Editing a minibinder against a bacterial methyltransferase domain

The starting design is a 65-residue minibinder that lays its third strand alongside a strand of the target, a bacterial methyltransferase domain-containing protein. All structures here are computed, and every effect on binding is a prediction drawn from them rather than a measurement.

Target sequence: MFSIIMGTGAGMPTDYEKIYQGQRHALGEPTEAFVTFFDQYDQQNADVLDVGCGQGRDALFIARRGHHVVGVDRAATGISQLLEDAQAEGLRIDGIVADLRHFEPVGTYDVVIIDRTLHMLDADMRLDVLTRVCPCVCDDGFVLIADEKSNLAAMRAFFEADNHTWVTLKDKQGFLFLQKRTFPAPS

Starting binder sequence: MKKRKKRVVAKKNPETGVYTAVIERKGYPIIFQLLPEEMPEAPEIFDIALFIEDGEFIAEYEVEE

Predicted starting complex, target first:
Amino acid sequence: MFSIIMGTGAGMPTDYEKIYQGQRHALGEPTEAFVTFFDQYDQQNADVLDVGCGQGRDALFIARRGHHVVGVDRAATGISQLLEDAQAEGLRIDGIVADLRHFEPVGTYDVVIIDRTLHMLDADMRLDVLTRVCPCVCDDGFVLIADEKSNLAAMRAFFEADNHTWVTLKDKQGFLFLQKRTFPAPS
Amino acid sequence: MKKRKKRVVAKKNPETGVYTAVIERKGYPIIFQLLPEEMPEAPEIFDIALFIEDGEFIAEYEVEE
């Protein structure tokens, strides 16, 4: 992908077209893999945690499908915009302004999504976030992660080492989707 | 036009040191979880002043009536 800066010369119109084509889906659209998951997801009125929700790229579409979304982001302005949009549409979205380095989840969730929010943290802190968030996932609930491929290797190892069994649903192209397998308690 | 200041005493989690403040905005809350050393300047949208008074963490902000 070429930047507009690389195309500052008079003969660079083709570079502009390639740049815009390469970035078409990055600007404000929900992540397609998450849309596909929720289109196939048959639970109604799920509780969903969006870790690092921004202005609600994913949260809004999830809430439009009838789910309750809790969005967490460090940017107070982003949370405010998300909640204004949710209120205008009658959507069930709650907002938490927090730095993920010390975010304290409350309640339980059927689905947790983490869409390219952990890459800003160092490796140990990314795992610390997972340590705090994964206990909040309900029995047979889901974790949907999009991140850089190099970061996903350590996260994969985290889930493999967890006390609960996690079944991998998708592990490719920067996506790691897992379901928490929960067995009945022994009698 | 009348503006009033509302004060919220943030609750501290003694195990983590994280302060939680619930700030109401037009019928629903916005929850803040903050460490004191990580306090940003008050967001322009909320006009929030953050300070310590008598050993308690205070969030103070304007509301319109």

Binder Ile31 and Gln33 make backbone hydrogen bonds with target Gly95 and Val97. On one side of this pairing, binder Tyr28, Ile30, Phe32, Ile45 and Phe46 rest against the target helix that runs from Ala76 to Gln87. On the other, binder Asn13, Thr16, Val18, Leu35 and Glu38 gather around target His102 and Glu104. Each mutant is compared with the parent sequence, meaning the best design up to that point, and all edits are in the binder.

Mutant 1. According to the prediction, Asn13Lys/Phe32Ser makes the binder worse at holding the target. Asn13, in the first strand, hydrogen-bonds to target Glu104, whereas lysine finds no lasting partner despite its complementary charge. Phe32 covers target Ala76 and Val97, while the small serine only grazes Val97. The binder shifts and its Ile30 and Arg25 pick up contacts, but its Ile31 loses the backbone bond to target Gly95. Either edit could be responsible, and neither is kept.

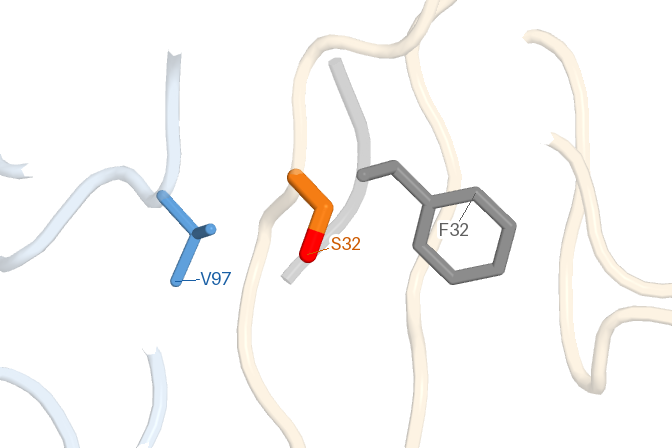
Phe32Ser near target Val97, with the old binder overlaid on the new pose; in close-ups the old side chain is gray, the new one orange and target residues blue. These views use one predicted model apiece and draw its polar contacts as dashes; some don't hold up in repeat predictions, and the text doesn't count them.

Mutant 2. The binder with Glu38Asp should bind about as avidly as the parent sequence. The shorter acid keeps this loop's hydrogen bond to target His102 and no longer sits close to the like charge of target Asp99. Easing that repulsion brings no evident benefit, so Glu38 stays.

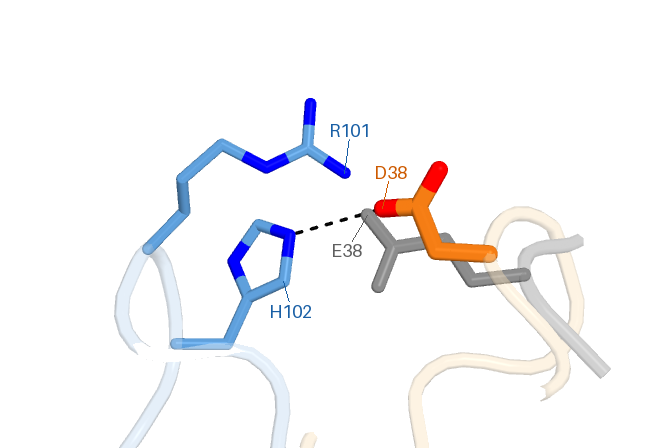
Glu38Asp beside target Arg101 and His102, with the old binder overlaid on the new pose.

Mutant 3. Compared with the parent sequence, the binder carrying Pro29Lys shows a large gain in predicted affinity. Pro29, in the pairing strand, has no steady target contact. With the binder slightly repositioned, Lys29 lies against target Asp94 and uses its backbone to hydrogen-bond with both Asp94 and the backbone of target Gly95. Proline has no amide hydrogen to donate, so replacing it probably lets the strand pairing extend. Lysine's charge may also suit the aspartate, although the new bonds come from its main chain. This mutant becomes the parent sequence.

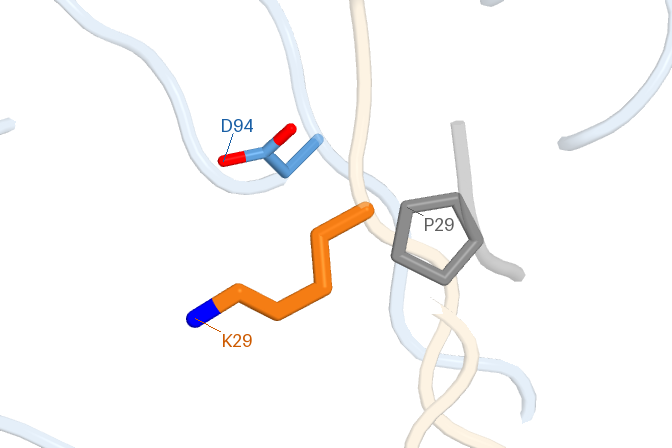
Pro29Lys beside target Asp94.

Mutant 4. Met39Val is predicted to be strongly affinity-lowering. Neither residue at this loop position makes steady contact with the target, yet the binder adopts a different pose. Direct contacts do not explain the result, and the edit is not carried forward here.

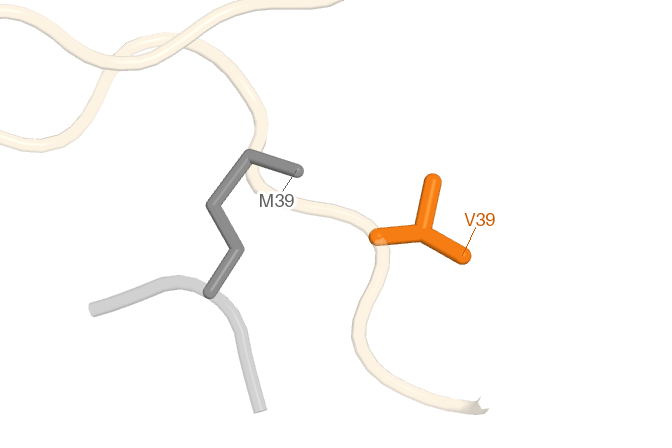
Met39Val, with the old binder overlaid on the new pose and no target residue near enough to draw.

Mutant 5. Were the binder to take on Ala49Leu, the expected result would be a large loss of binding. Position 49, in the fourth strand, has no steady target contact with either side chain. The binder nevertheless shifts, separating its Gln33 from target Ala98 and its Phe46 from target Ser80. The bulkier leucine may disturb the binder's own packing. Ala49 stays.

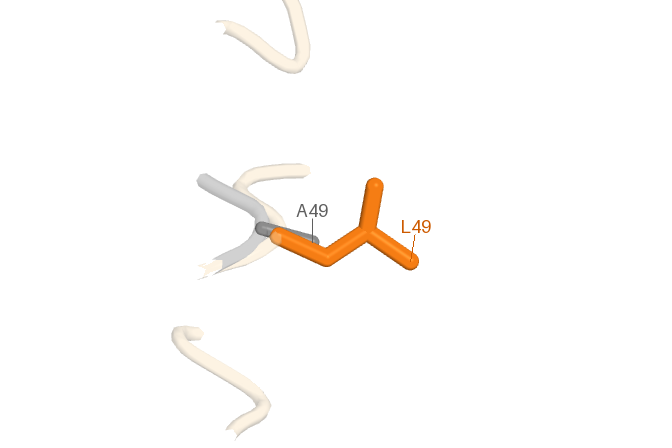
Ala49Leu, with the old binder overlaid on the new pose and no target residue within drawing range.

Mutant 6. Lys26Gly/Tyr28His is likely a wash for predicted binding. Loop position 26 only brushes target Gln87 as either lysine or glycine. In the pairing strand, His28 keeps the tyrosine's contacts with target Leu83 and Gln87, adds Ala86, and hydrogen-bonds to the backbone of target Ile93. Meanwhile, binder Phe46 loses touch with target Ser80. Gains and losses may cancel, and the parent sequence is unchanged.

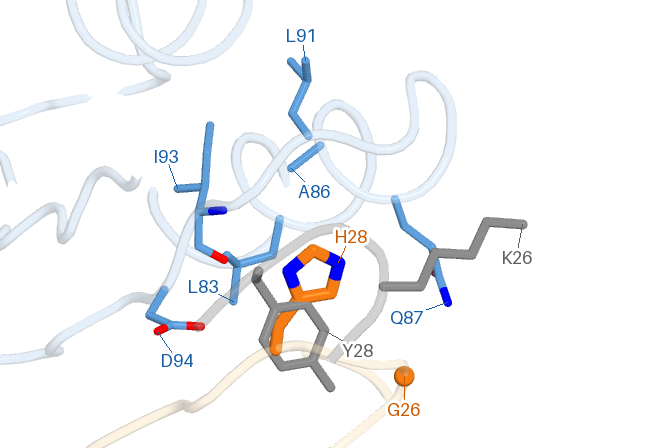
Tyr28His and Lys26Gly with target Leu83, Ala86, Gln87, Leu91, Ile93 and Asp94.

Mutant 7. According to the prediction, Ile45Phe leaves the binder no better or worse at holding the target. In the current parent sequence, Ile45 of the fourth strand just reaches target Ser80. The larger ring spreads across target Ala76, Thr77 and Ser80, but covering these small, partly polar residues apparently adds little. Ile45 is retained.

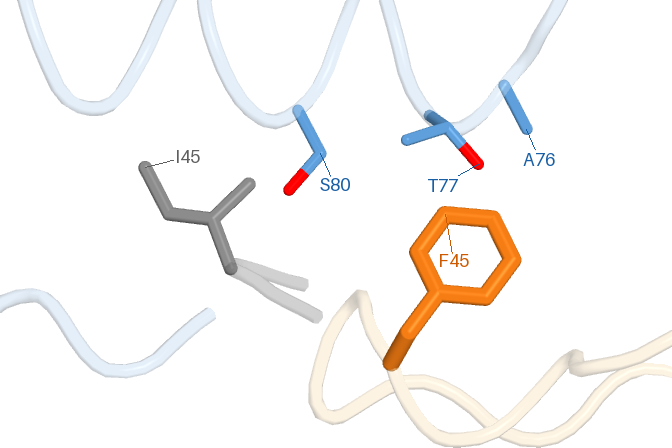
Ile45Phe against target Ala76, Thr77 and Ser80, with the old binder overlaid on the new pose.

Mutant 8. The binder with Val18Ala/Thr20Ser should bind far less avidly than the parent sequence. In the second strand, Val18 leans on target His102 and Glu104, and Thr20 lightly touches Glu104. Neither smaller replacement keeps a steady contact. The binder shifts, and its Asn13 and Glu38 lose their packing against target Glu104 and His102, respectively. Branched side chains probably both fill this space and stiffen the strand, though the two edits cannot be separated. Both are dropped.

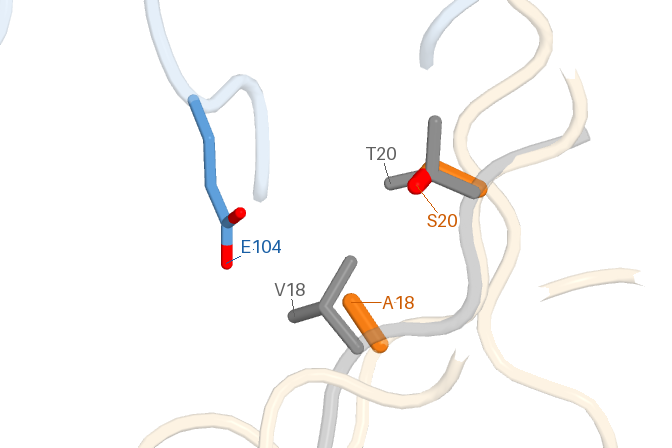
Val18Ala and Thr20Ser near target Glu104, with the old binder overlaid on the new pose.

Mutant 9. Relative to the parent sequence, the binder carrying Ile30Gln/Leu35Ile shows a large loss of modelled affinity. Gln30 still meets target Leu83, but offers a polar amide to a hydrophobic partner. In the loop after the pairing strand, Ile35 has only a glancing contact with target His102, where leucine sits snugly. As the binder shifts, its Thr16 gains contact with target Glu104 and its Gln33 leaves target Ala98. Either substitution could account for the loss, and neither is kept.

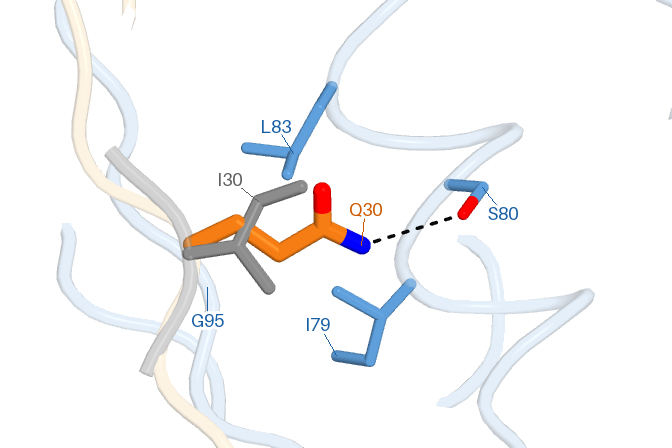
Ile30Gln among target Ile79, Ser80, Leu83 and Gly95, with the old binder overlaid on the new pose.

Mutant 10. Leu34Ile is computed to be strongly affinity-lowering. Leu34, at the end of the pairing strand, only skims target Val97. Isoleucine loses that touch, and the binder docks differently. So faint a contact hardly explains the effect; branching nearer the backbone may instead alter the binder's local shape. Leu34 stays.

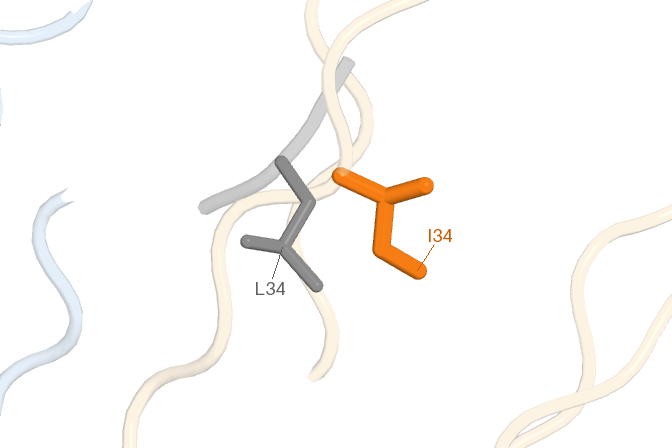
Leu34Ile, with the old binder overlaid on the new pose and no target residue close enough to show.

Mutant 11. Were the binder to take on Leu35Lys/Glu38Asp, the predicted result would be a loss of binding. Lys35 still lies against target His102. Asp38 keeps the hydrogen bond to that histidine and avoids target Asp99, but gives up the glutamate's packing against His102. The binder shifts, and its Asn13 no longer nestles against target Glu104. Glu38Asp alone was neutral in an earlier parent sequence, which casts suspicion on the lysine without isolating it. The pair is set aside.

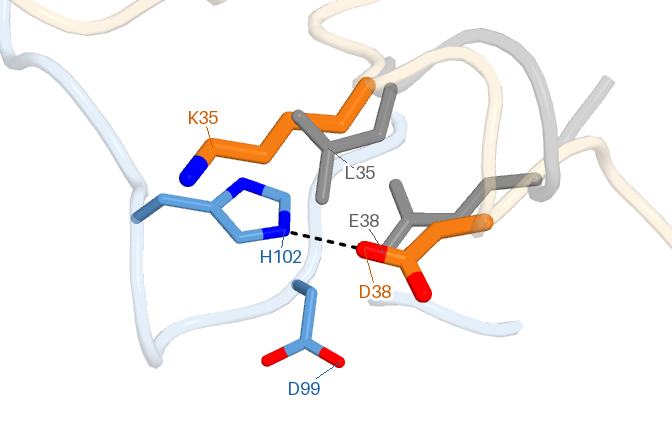
Glu38Asp and Leu35Lys beside target Asp99 and His102.

Mutant 12. Phe46Tyr is likely a wash in the model. Phe46, in the fourth strand, rests on target Ile79 and Ser80, while tyrosine makes only marginal contact with target Glu84. That the original contacts can go at little apparent cost suggests they are peripheral. Phe46 remains.

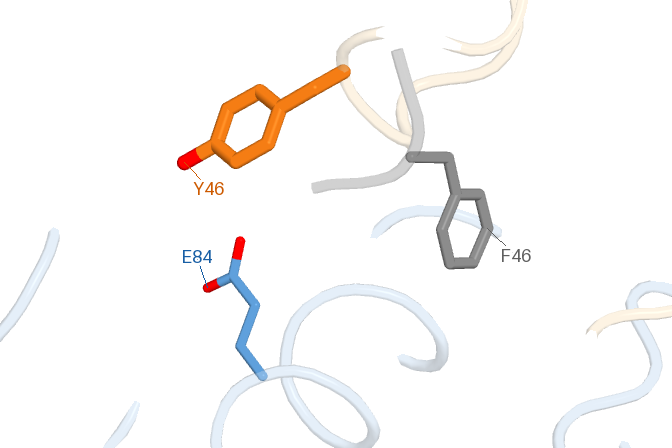
Phe46Tyr near target Glu84, with the old binder overlaid on the new pose.

Mutant 13. According to the prediction, Leu35Ala makes the binder worse at holding the target. Alanine still touches target His102, but binder Val18 loses contact with that ring and binder Glu38 loses its hydrogen bond to it. A replacement bond from binder Glu37, and contact between binder Thr16 and target Glu104, do not make up the difference. Leucine's size and nonpolar shape probably organize this patch, which would also fit mutants 9 and 11. Leu35 stays.

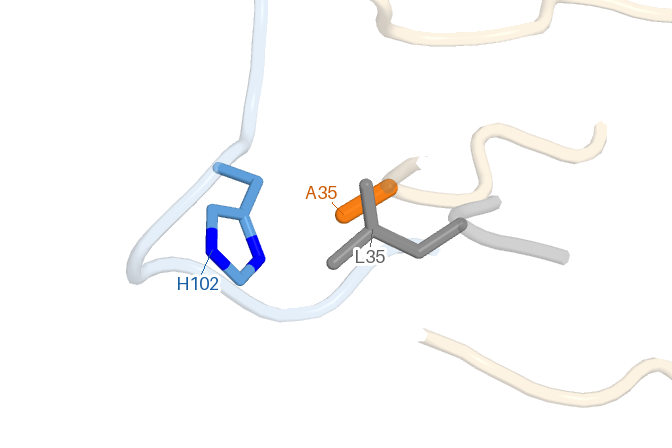
Leu35Ala beside target His102.

Mutant 14. The binder with Tyr28His/Met39Val should bind more avidly than the parent sequence. His28 again adds target Ala86 and a hydrogen bond to the Ile93 backbone, while keeping Leu83 and Gln87. Val39, like the methionine, makes no steady target contact. The binder shifts so that its Thr16, Lys26 and Ile52 settle against target Glu104, Gln87 and Thr77, respectively, and its Glu38 moves away from target Asp99. Binder Asn13 and Val18 give up packing against target Glu104 and His102, respectively. Met39Val alone was strongly unfavorable and Tyr28His was neutral alongside Lys26Gly, so the gain can be credited only to the combination. This mutant becomes the parent sequence.

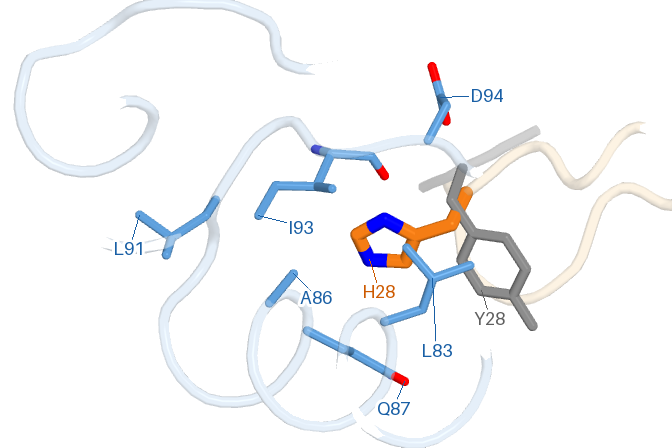
Tyr28His with target Leu83, Ala86, Gln87, Leu91, Ile93 and Asp94.

Mutant 15. Against the parent sequence, the binder carrying Ile30Phe/Gln33Arg shows a large loss of predicted affinity. Both edits lie in the pairing strand. Phe30 reaches beyond target Leu83 to Ile79, Ser80 and Val97. Arg33 keeps the bonds to the target's Val97 and Glu104 backbones and the contact with Ala98, but no longer fits against Ile96 and Glu104. Binder Asn13 and Thr16 also lose their hydrogen bonds to target Glu104. The long arginine may disrupt that polar cluster, though the phenylalanine could share the blame. Neither is kept.

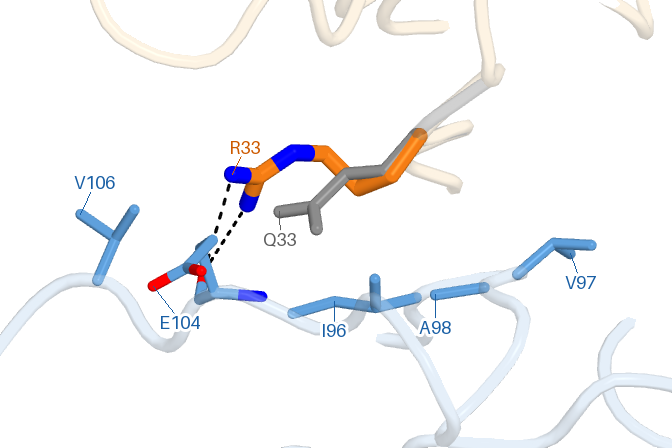
Gln33Arg among target Ile96, Val97, Ala98, Glu104 and Val106, with the old binder overlaid on the new pose.

Mutant 16. Gln33Asn is predicted to be strongly affinity-lowering. Gln33 pairs with the backbone of target Val97, lies against Ile96, Ala98 and Glu104, and hydrogen-bonds to the Glu104 backbone. With asparagine, the binder takes a different pose, and residue 33 instead meets target Leu83, Gln87 and Asp94. An amide one carbon shorter probably cannot span the original site, so glutamine's particular length seems to matter. Gln33 stays.

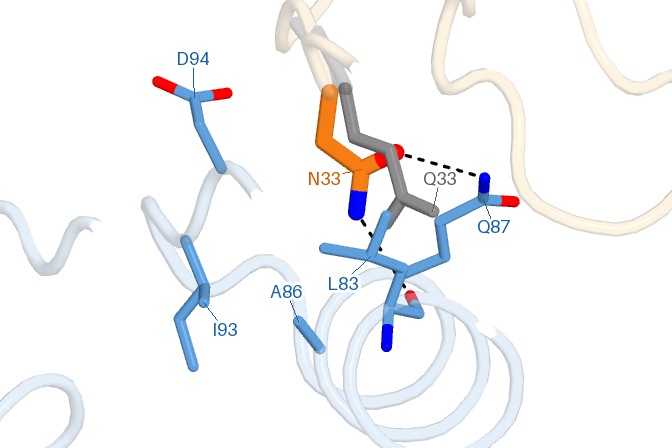
Gln33Asn near target Leu83, Ala86, Gln87, Ile93 and Asp94, with the old binder overlaid on the new pose.

The best design overall is mutant 14, which carries Tyr28His/Pro29Lys/Met39Val relative to the start. It is predicted to bind far better than the starting design, and its interface is modelled with confidence.

Final binder sequence: MKKRKKRVVAKKNPETGVYTAVIERKGHKIIFQLLPEEVPEAPEIFDIALFIEDGEFIAEYEVEE

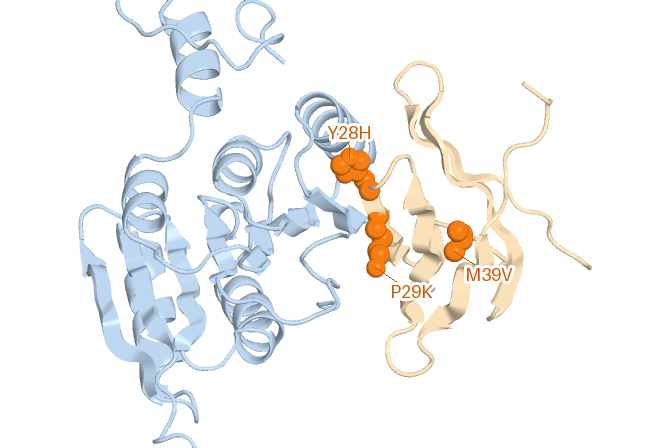
The final complex, with the target pale blue, the binder pale orange and side chains that differ from the start as orange spheres.

The predictions favor a binder that pairs a strand with target Asp94 through Val97, using the backbones of binder positions 29, 31 and 33. Position 29 does much better with lysine than with proline, probably because it can donate a backbone hydrogen bond. Ile31 supplies nonpolar contact with target Ile96 and Val106, and glutamine at 33 bridges to the Glu104 backbone.

On the helix side, the favored design puts hydrophobic Ile30 against target Leu83 and Phe32 against target Val97. His28 bonds to the target's Ile93 backbone, though a gain appears only together with Val39. On the loop side, it keeps polar Asn13 and Thr16 and branched Val18 around target Glu104, with leucine at 35 against target His102. The predictions argue against shrinking these loop-side residues, replacing Gln33, or counting on extra coverage at position 45. They also warn against treating positions 34, 39 and 49 as free to change, since edits there can move the whole binder despite little or no direct contact with the target.